# Mutations in a nanobody modelled against a Cytophagales lipocalin-like protein

The target is a lipocalin-like domain-containing protein from Cytophagales, and the sequence used may represent a single domain.

Target sequence: MNLIGNWQKTTDSECGKKYPAAIQFKANGLYEAQGDPKAAVHPTWDVGTFKLKHDTVSLSTSNDAVIDYQASEEAGTLTFRDPEGCTVAYRRL

The binder is a nanobody (VHH), with this starting sequence: QVQLVESGGGLVQAGGSLRLSCAASGSISSIAGTGWYRQAPGKQRDFLAVIRRSGAQLYADSVKGRFTISRDNAKNTAYLQMNSLKVEDTAVYYCAAHPRGYFVLSYWGQGTQVTVSS

Co-folded model of the target and the binder:
């Protein structure tokens, strides 16, 4: 599974609304979410660091939270499952 | 209720330096990260740097090595030291304060203009 690159959210579920529309994972271990700067609420992912261990992606956010996601990649689609069972999918750009 | 006031913007020659300040007031105890962003005309707001309450610092690749974020906790003020400025750094610069948690308001300053002339 290769996270590096730019990804666009393809799901429109109610629980997935808190996750950003686009995200970049960088080779230097940083990620950056692409959001609407006019948004009133802080998204779950904004900017921070990530680590991949097997199928677990750990995100450490700019507001000092650390959250583990189960992740899988299939046919250019990267799917995350949060600890509450919400899934959100991203397609490689 | 957090108020952020940026200052320190202005006109500077390419290769020069500026230091931006972001003074925070109000209910600041819940803030877990403070960041700097910029927006050039016609572009989306870009992340530059963040300093977390833990002290960890993160930088966008475009500014790493040139920009340094810091914080003075006694003054509730974050700083962005910008060195080796380029014309491409011309933008409105915003600070943001990020509370702990999901789906909570982030607080933004009004922005300060930085113009880098060749």
């Amino acid at each position: 599974m290769n996270l590096i690159g730019n990804w666009q959210k393809t799901t429109d579920s109610e629980c997935g609304k808190k996750y950003p529309a686009a995200i970049q994972f960088k080779a230097n271990g940083l990620y950056e979410a692409q959001g609407d700067p006019k948004a009133a609420v802080h998204p779950t992912w904004d900017v921070g660091t990530f680590k991949l261990k097997h199928d677990t992606v750990s995100l450490s956010t700019s507001n000092d939270a650390v959250i583990d996601y189960q992740a899988s990649e299939e046919a250019g689609t990267l799917t995350f499952r949060d600890p509450e069972g919400c899934t959100v999918a991203y397609r490689r750009l | 209720q957090v108020q952020l006031v940026e200052s320190g913007g202005g006109l500077v020659q390419a290769g020069g330096s500026l230091r931006l300040s972001c003074a925070a007031s109000g209910s600041i105890s819940s803030i877990a990260g403070t960041g700097w962003y910029r927006q050039a005309p016609g572009k989306q707001r870009d992340f530059l740097a963040v300093i977390r309450r833990s002290g960890a610092q993160l930088y966008a690749d475009s500014v790493k090595g040139r920009f340094t974020i810091s914080r003075d906790n006694a003054k509730n003020t974050a700083y962005l030291q910008m060195n080796s400025l380029k014309v491409e750094d011309t933008a409105v610069y915003y600070c943001a304060a990020h509370p702990r948690g999901y789906f909570v308001l982030s607080y933004w300053g009004q922005g300060t203009q930085v113009t880098v002339s060749s």

The target site spans strand residues, including Leu30, Trp45 to Thr49, Ser60, Thr61 and Asp64, and loop residues, including Pro43, Thr44, Ser62 and Asn63. Numbering is sequential along each chain and follows no antibody scheme. All structures are computer models, and the effects on binding are predicted from them rather than measured.

Each mutant is made from the best design so far, initially the starting nanobody, and compared with it. All mutations are in the binder.

## P99D and F103P

In CDR3, the Pro99 backbone hydrogen-bonds to target Asn63, while Phe103 rests against target Lys18 and Val41 and pairs backbones with His42. The mutant is predicted to be damaging, and no reliable pose emerges. Moving a proline may reshape the loop, but the two effects cannot be separated.

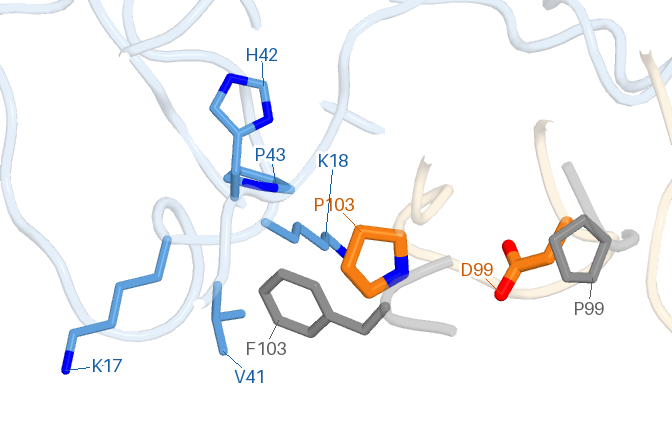
P99D and F103P near target Lys18, Val41 and His42, with old side chains gray, new ones orange and target residues blue. These views use one predicted model apiece and draw its polar contacts as dashes; the text follows the consensus of the predictions, so the two can differ.

## R52S and Y102D

Arg52 in CDR2 hydrogen-bonds to target Ser60 and the Thr61 backbone and lies against Asp64. Tyr102 in CDR3 contacts target Ile67. Severe damage is predicted, with the binder's placement uncertain. Both replacements may be too short to reach the old partners.

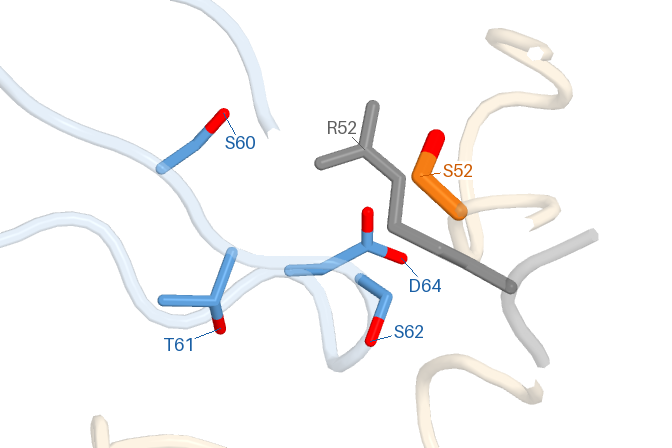
R52S beside target Ser60, Thr61 and Asp64.

## L58S

Leu58 in CDR2 covers target Leu30 and Gly48. Serine is predicted to be highly damaging and yields no dependable pose. A small polar side chain probably leaves this nonpolar patch uncovered.

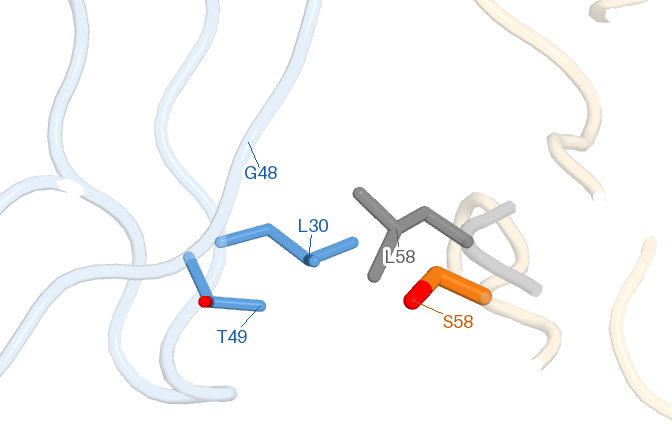
L58S near target Leu30, Gly48 and Thr49.

## R100I

Arg100 in CDR3 only grazes target Asn63. Isoleucine is predicted to be damaging, and the complex is poorly defined. So slight an original contact does not explain the result.

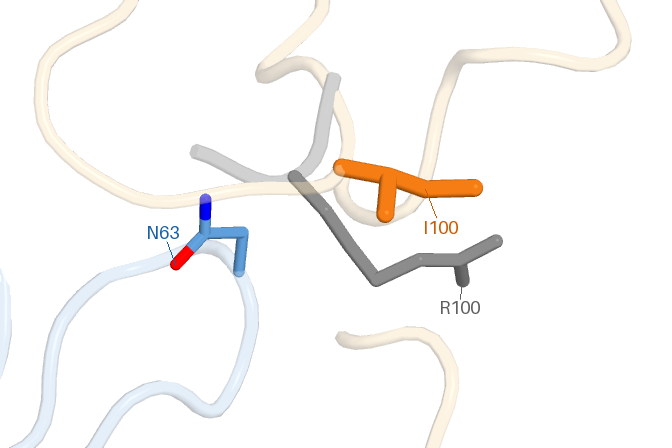
R100I beside target Asn63.

## A32D and S106D

Ala32 in CDR1 sits against target Asn63, and Ser106 in CDR3 hydrogen-bonds to target His42. The pair is predicted to be damaging, leaving the pose unsettled. Partly burying either carboxylate may cost more than it returns.

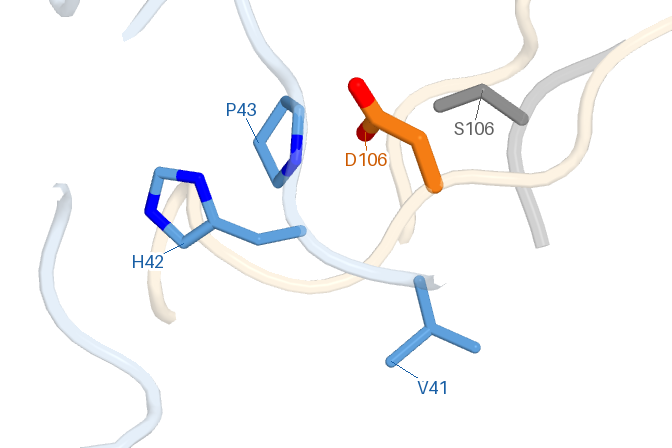
S106D near target Val41, His42 and Pro43.

## S54D and Y102R

Ser54 in CDR2 hydrogen-bonds to target Asp64 through both backbone and side chain, while Tyr102 touches target Ile67. These mutations are predicted to be damaging, with no trustworthy pose. Binder Asp54 could repel target Asp64, although the arginine may also contribute.

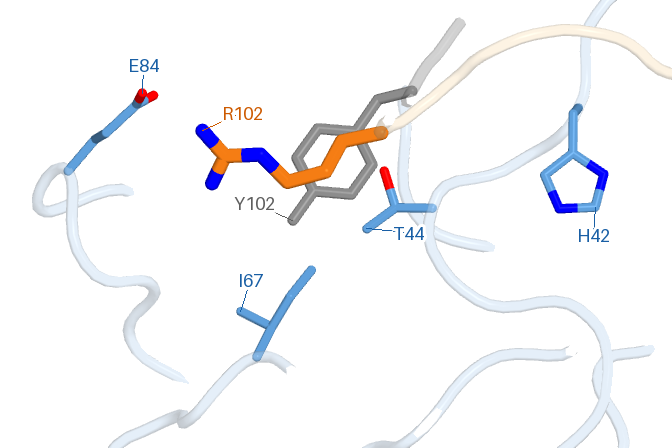
Y102R, overlaid on the earlier pose, near target His42, Ile67 and Glu84.

## R52K and F103P

Arg52 engages target Ser60, Thr61 and Asp64, and Phe103 meets target Lys18, Val41 and His42. Replacing both is predicted to be strongly advantageous, and this mutant becomes the best design so far.

Lys52 hydrogen-bonds to the target's Ser60 side chain and its Ser60 and Thr61 backbones, and lies along Thr61, Ser62 and Asp64. Pro103 makes no lasting target contact. Lysine's compact ammonium group may fit these clustered oxygens better than arginine's broad tip. Proline, which cannot donate a backbone hydrogen bond, may also redirect CDR3, so neither mutation can be credited alone.

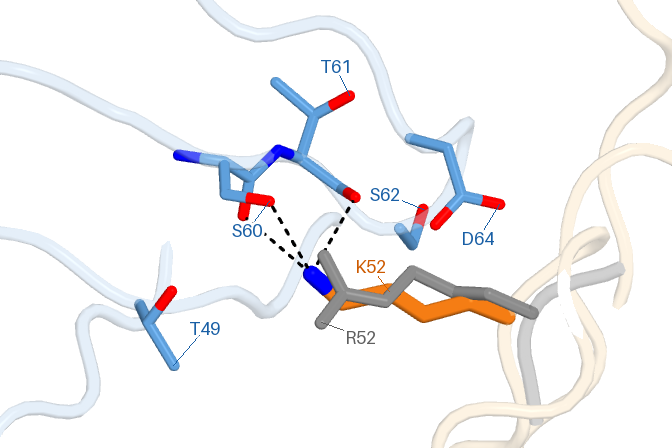
R52K among target Ser60, Thr61, Ser62 and Asp64.

## A32G

Ala32 contacts target Asn63. Glycine is predicted to be advantageous and is carried forward with R52K and F103P.

Gly32 only brushes target Asn63, but the binder's Gly33 backbone now hydrogen-bonds to that residue, and binder Arg53 settles against it. Lys52 loses its bond to the target Thr61 backbone. Removing the methyl group probably gives CDR1 the room or flexibility to present its backbone to the asparagine.

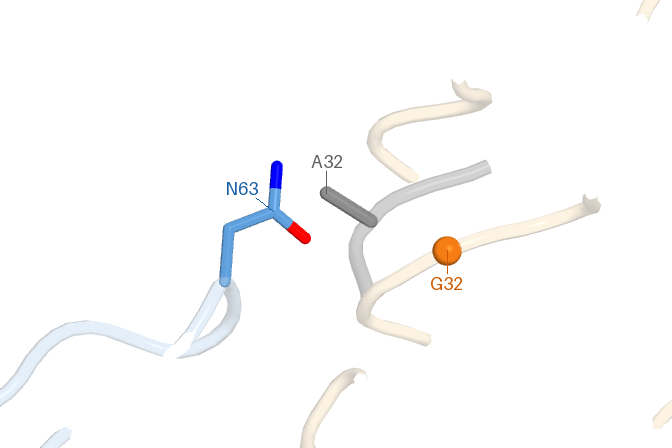
A32G beside target Asn63.

## R53H

Arg53 in CDR2 leans on target Asn63, and its backbone hydrogen-bonds to target Ser62 and Asp64. Histidine is predicted to be severely damaging. His53 merely rests on target Asp64, and despite new contacts elsewhere, binder Gly33 loses its bond to target Asn63 while binder Val50 and Ala96 leave target Trp45. A short ring probably cannot replace arginine's flexible reach.

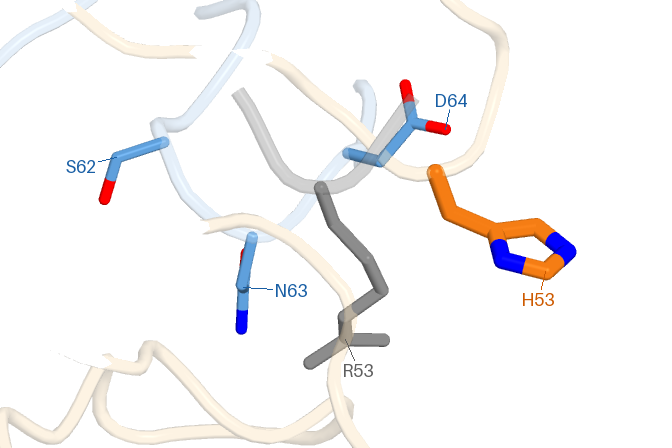
R53H near target Ser62, Asn63 and Asp64.

## L58F

Leu58 now lies over target Leu30, Gly48 and Thr49. The prediction for phenylalanine is heavy damage. The ring adds target Val47 and Ser62 to those contacts, but the pose shifts, separating binder Gly33, Tyr37 and Phe47 from target Asn63, Trp45 and Glu32, respectively. The extra bulk seems to push the binder out of register.

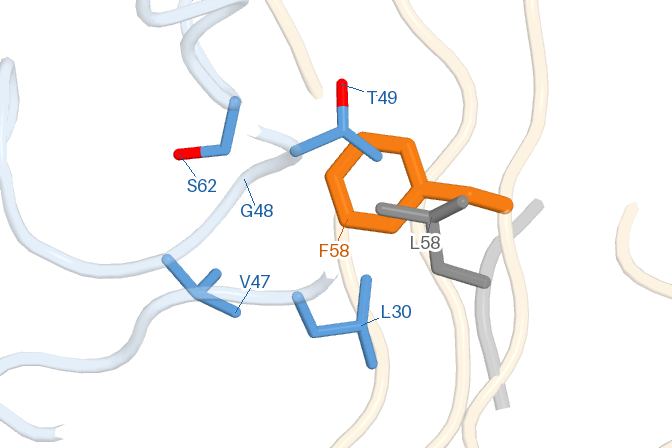
L58F with target Leu30, Val47, Gly48, Thr49 and Ser62.

## L58P and L105F

Leu58 occupies the target's Leu30 patch, whereas Leu105 in CDR3 scarcely reaches target Ala40. Together the mutations are predicted to be very damaging, and no clear pose results. Proline may distort the backbone and cover less surface, though the phenylalanine's share is unknown.

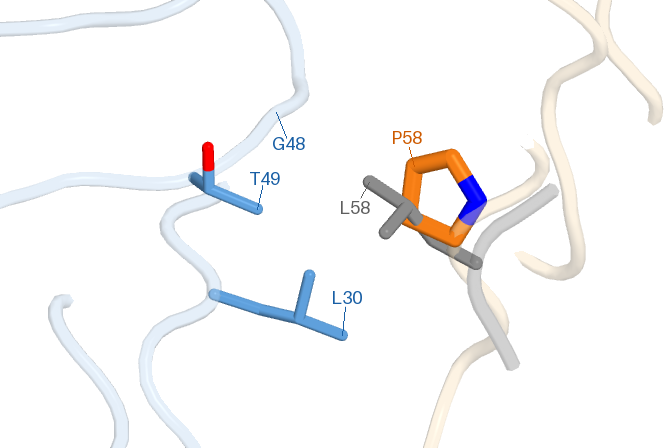
L58P near target Leu30, Gly48 and Thr49.

## K52N and L58D

Lys52 hydrogen-bonds to target Ser60 and touches Ser62 and Asp64, while Leu58 covers the target's Leu30 patch. This mutant is predicted to be highly damaging and cannot be placed reliably. Asparagine lacks lysine's reach and charge, and aspartate likely suits a nonpolar surface poorly.

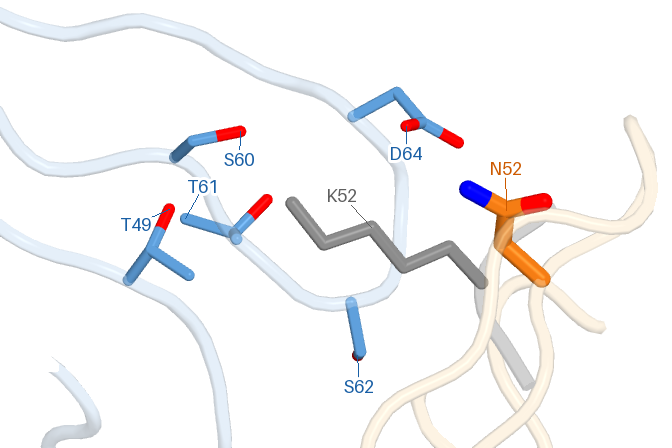
K52N, overlaid on the earlier pose, near target Ser60, Ser62 and Asp64.

## R53G and H98P

Arg53 runs along target Ser62 to Asp64. His98 in CDR3 contacts target Pro43 and Trp45 and hydrogen-bonds to the latter's backbone. Severe damage is predicted. Gly53 keeps only the backbone bond to target Asp64, and Pro98 touches target Ser62 instead of histidine's partners. Target Asn63 bonds to binder Pro99 in place of Gly33. Lost packing at either mutated position could be responsible.

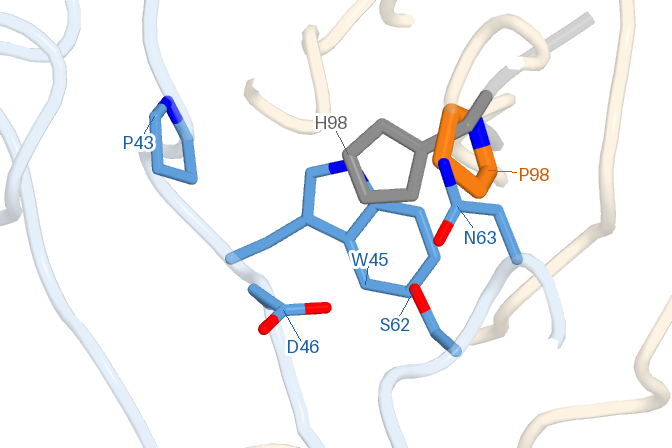
H98P near target Pro43, Trp45 and Ser62.

## K52Y and S106N

Lys52 bonds to target Ser60, and Ser106 now sits against target Pro43 and Thr44, hydrogen-bonding to the threonine's backbone. The combination is predicted to be strongly damaging, with an uncertain pose. Either bulkier side chain might crowd a close polar contact.

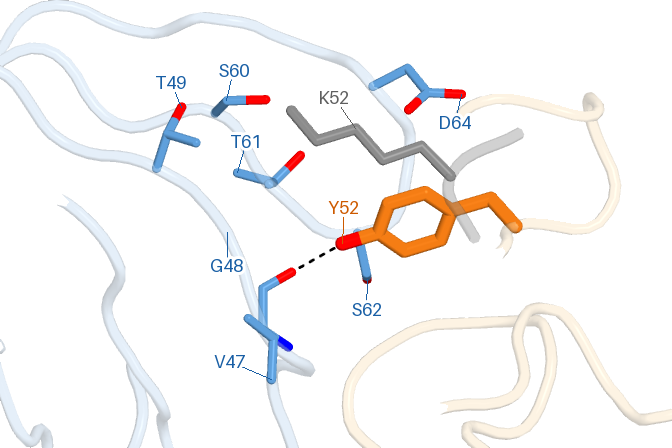
K52Y beside target Thr49, Ser60, Ser62 and Asp64.

## R53N

Arg53 flanks target Asn63, with backbone bonds to target Ser62 and Asp64. Asparagine is predicted to do major damage. Of those contacts only the Asp64 bond survives, and the pose shifts. As with histidine, binder Gly33 releases target Asn63, and binder Val50 and Ala96 release target Trp45. This suggests that arginine helps position the wider interface.

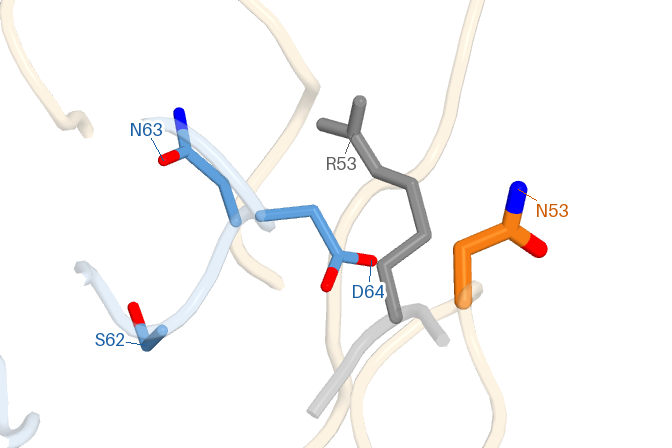
R53N near target Ser62, Asn63 and Asp64.

## G35K and L58F

Gly35 in CDR1 lightly touches target Trp45, and Leu58 spans target Leu30, Gly48 and Thr49. The mutant is predicted to be very damaging. In a shifted pose, Lys35 forms a salt bridge with target Asp46, as does binder Lys52 with target Asp64. However, Phe58 misses target Gly48, and packing on target Trp45 and Pro43 diminishes. The ion pairs apparently cannot compensate. Because L58F alone is already very damaging, the effect of G35K is unclear.

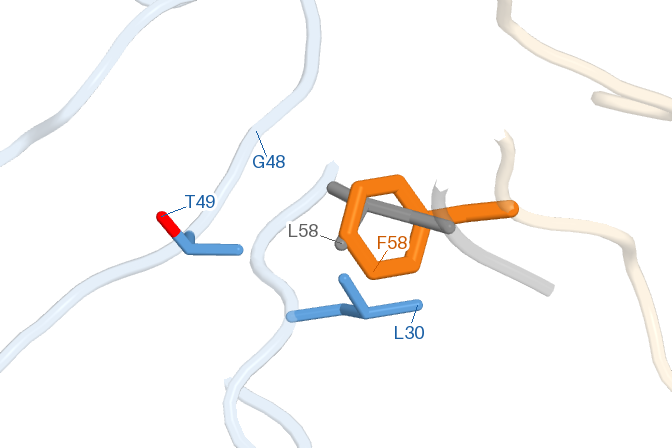
L58F beside target Leu30, Gly48 and Thr49.

## K52D

Lys52 bonds to the side chain and backbone of target Ser60, next to target Asp64. Reversing its charge is predicted to be severely damaging, and no credible pose remains. Aspartate cannot donate those hydrogen bonds and probably repels the target's carboxylate.

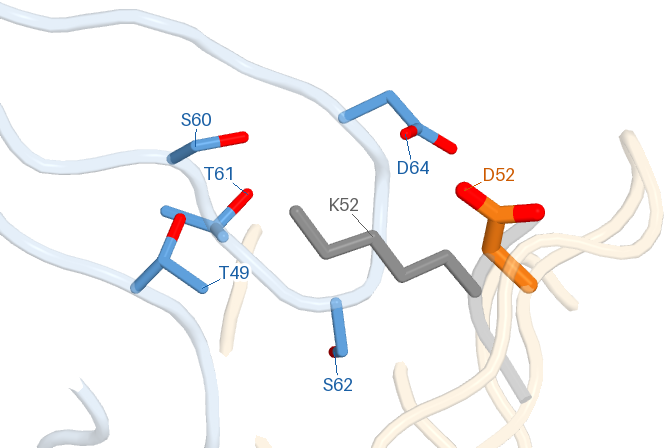
K52D, overlaid on the earlier pose, near target Ser60, Ser62 and Asp64.

## K52R and H98P

Lys52 engages target Ser60, Ser62 and Asp64, and His98 engages target Pro43 and Trp45. Heavy damage is predicted, without a well-defined complex. A preference for lysine would fit, but so would a need for histidine, whose hydrogen bond proline cannot supply.

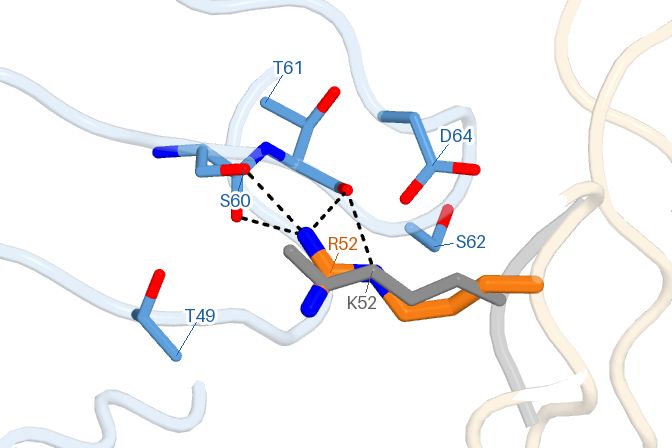
K52R among target Ser60, Thr61, Ser62 and Asp64.

## V50I and A96D

Val50 in CDR2 contacts target Trp45 and Val47, and Ala96 in CDR3 meets the same tryptophan. These mutations are predicted to be highly damaging. Ile50 touches target Val47 and Ser62, and Asp96 finds no stable partner. Binder Tyr37 loses target Trp45, and binder His98 loses its bond to that residue's backbone. Added bulk, added charge or both likely disrupt the nonpolar cradle around the tryptophan.

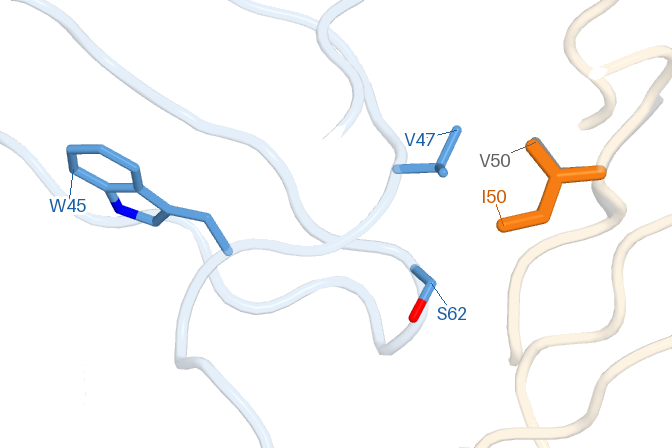
V50I near target Trp45, Val47 and Ser62.

## The design with A32G, R52K and F103P

The best design overall carries these three mutations. It is predicted to bind far better than the starting nanobody, and its interface is modelled with confidence.

Final sequence: QVQLVESGGGLVQAGGSLRLSCAASGSISSIGGTGWYRQAPGKQRDFLAVIKRSGAQLYADSVKGRFTISRDNAKNTAYLQMNSLKVEDTAVYYCAAHPRGYPVLSYWGQGTQVTVSS

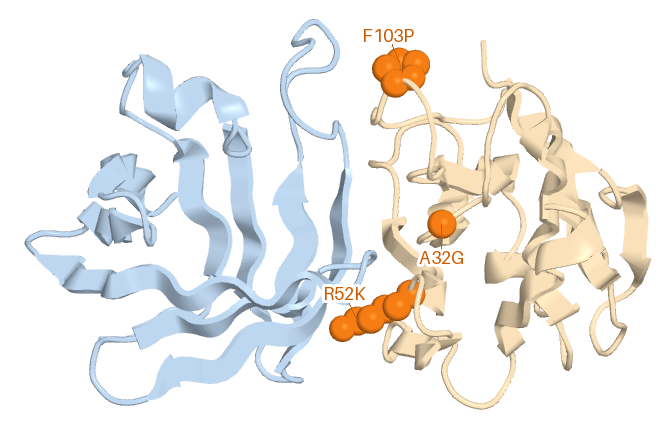
The final complex, with the target pale blue, the binder pale orange and the changes A32G, R52K and F103P as orange spheres.

## What the target favors in a binder

Along target Ser60 to Asp64, the predictions favor hydrogen bonds from CDR2: a slender, positive donor at binder position 52, a long arginine at 53 and a serine at 54. Glycine at binder position 32 appears to let the neighboring backbone reach target Asn63.

The target's nonpolar surfaces call for closely fitted, uncharged partners. Binder Leu58 covers target Leu30 and Gly48, and binder Phe47 and Val50 meet target Val47. Binder Tyr37, Val50, Ala96, His98 and Trp108 surround target Trp45, with binder His98 and Ser106 adding hydrogen bonds to the nearby target backbone.

Single mutants argue against aspartate at binder position 52, histidine or asparagine at 53, and serine or phenylalanine at 58. Paired mutants caution, less conclusively, against aspartate at 54 or 96 and proline at 98. Overall, the predictions favor preserving the fit around target Trp45 and Asn63 over adding contacts that shift the pose.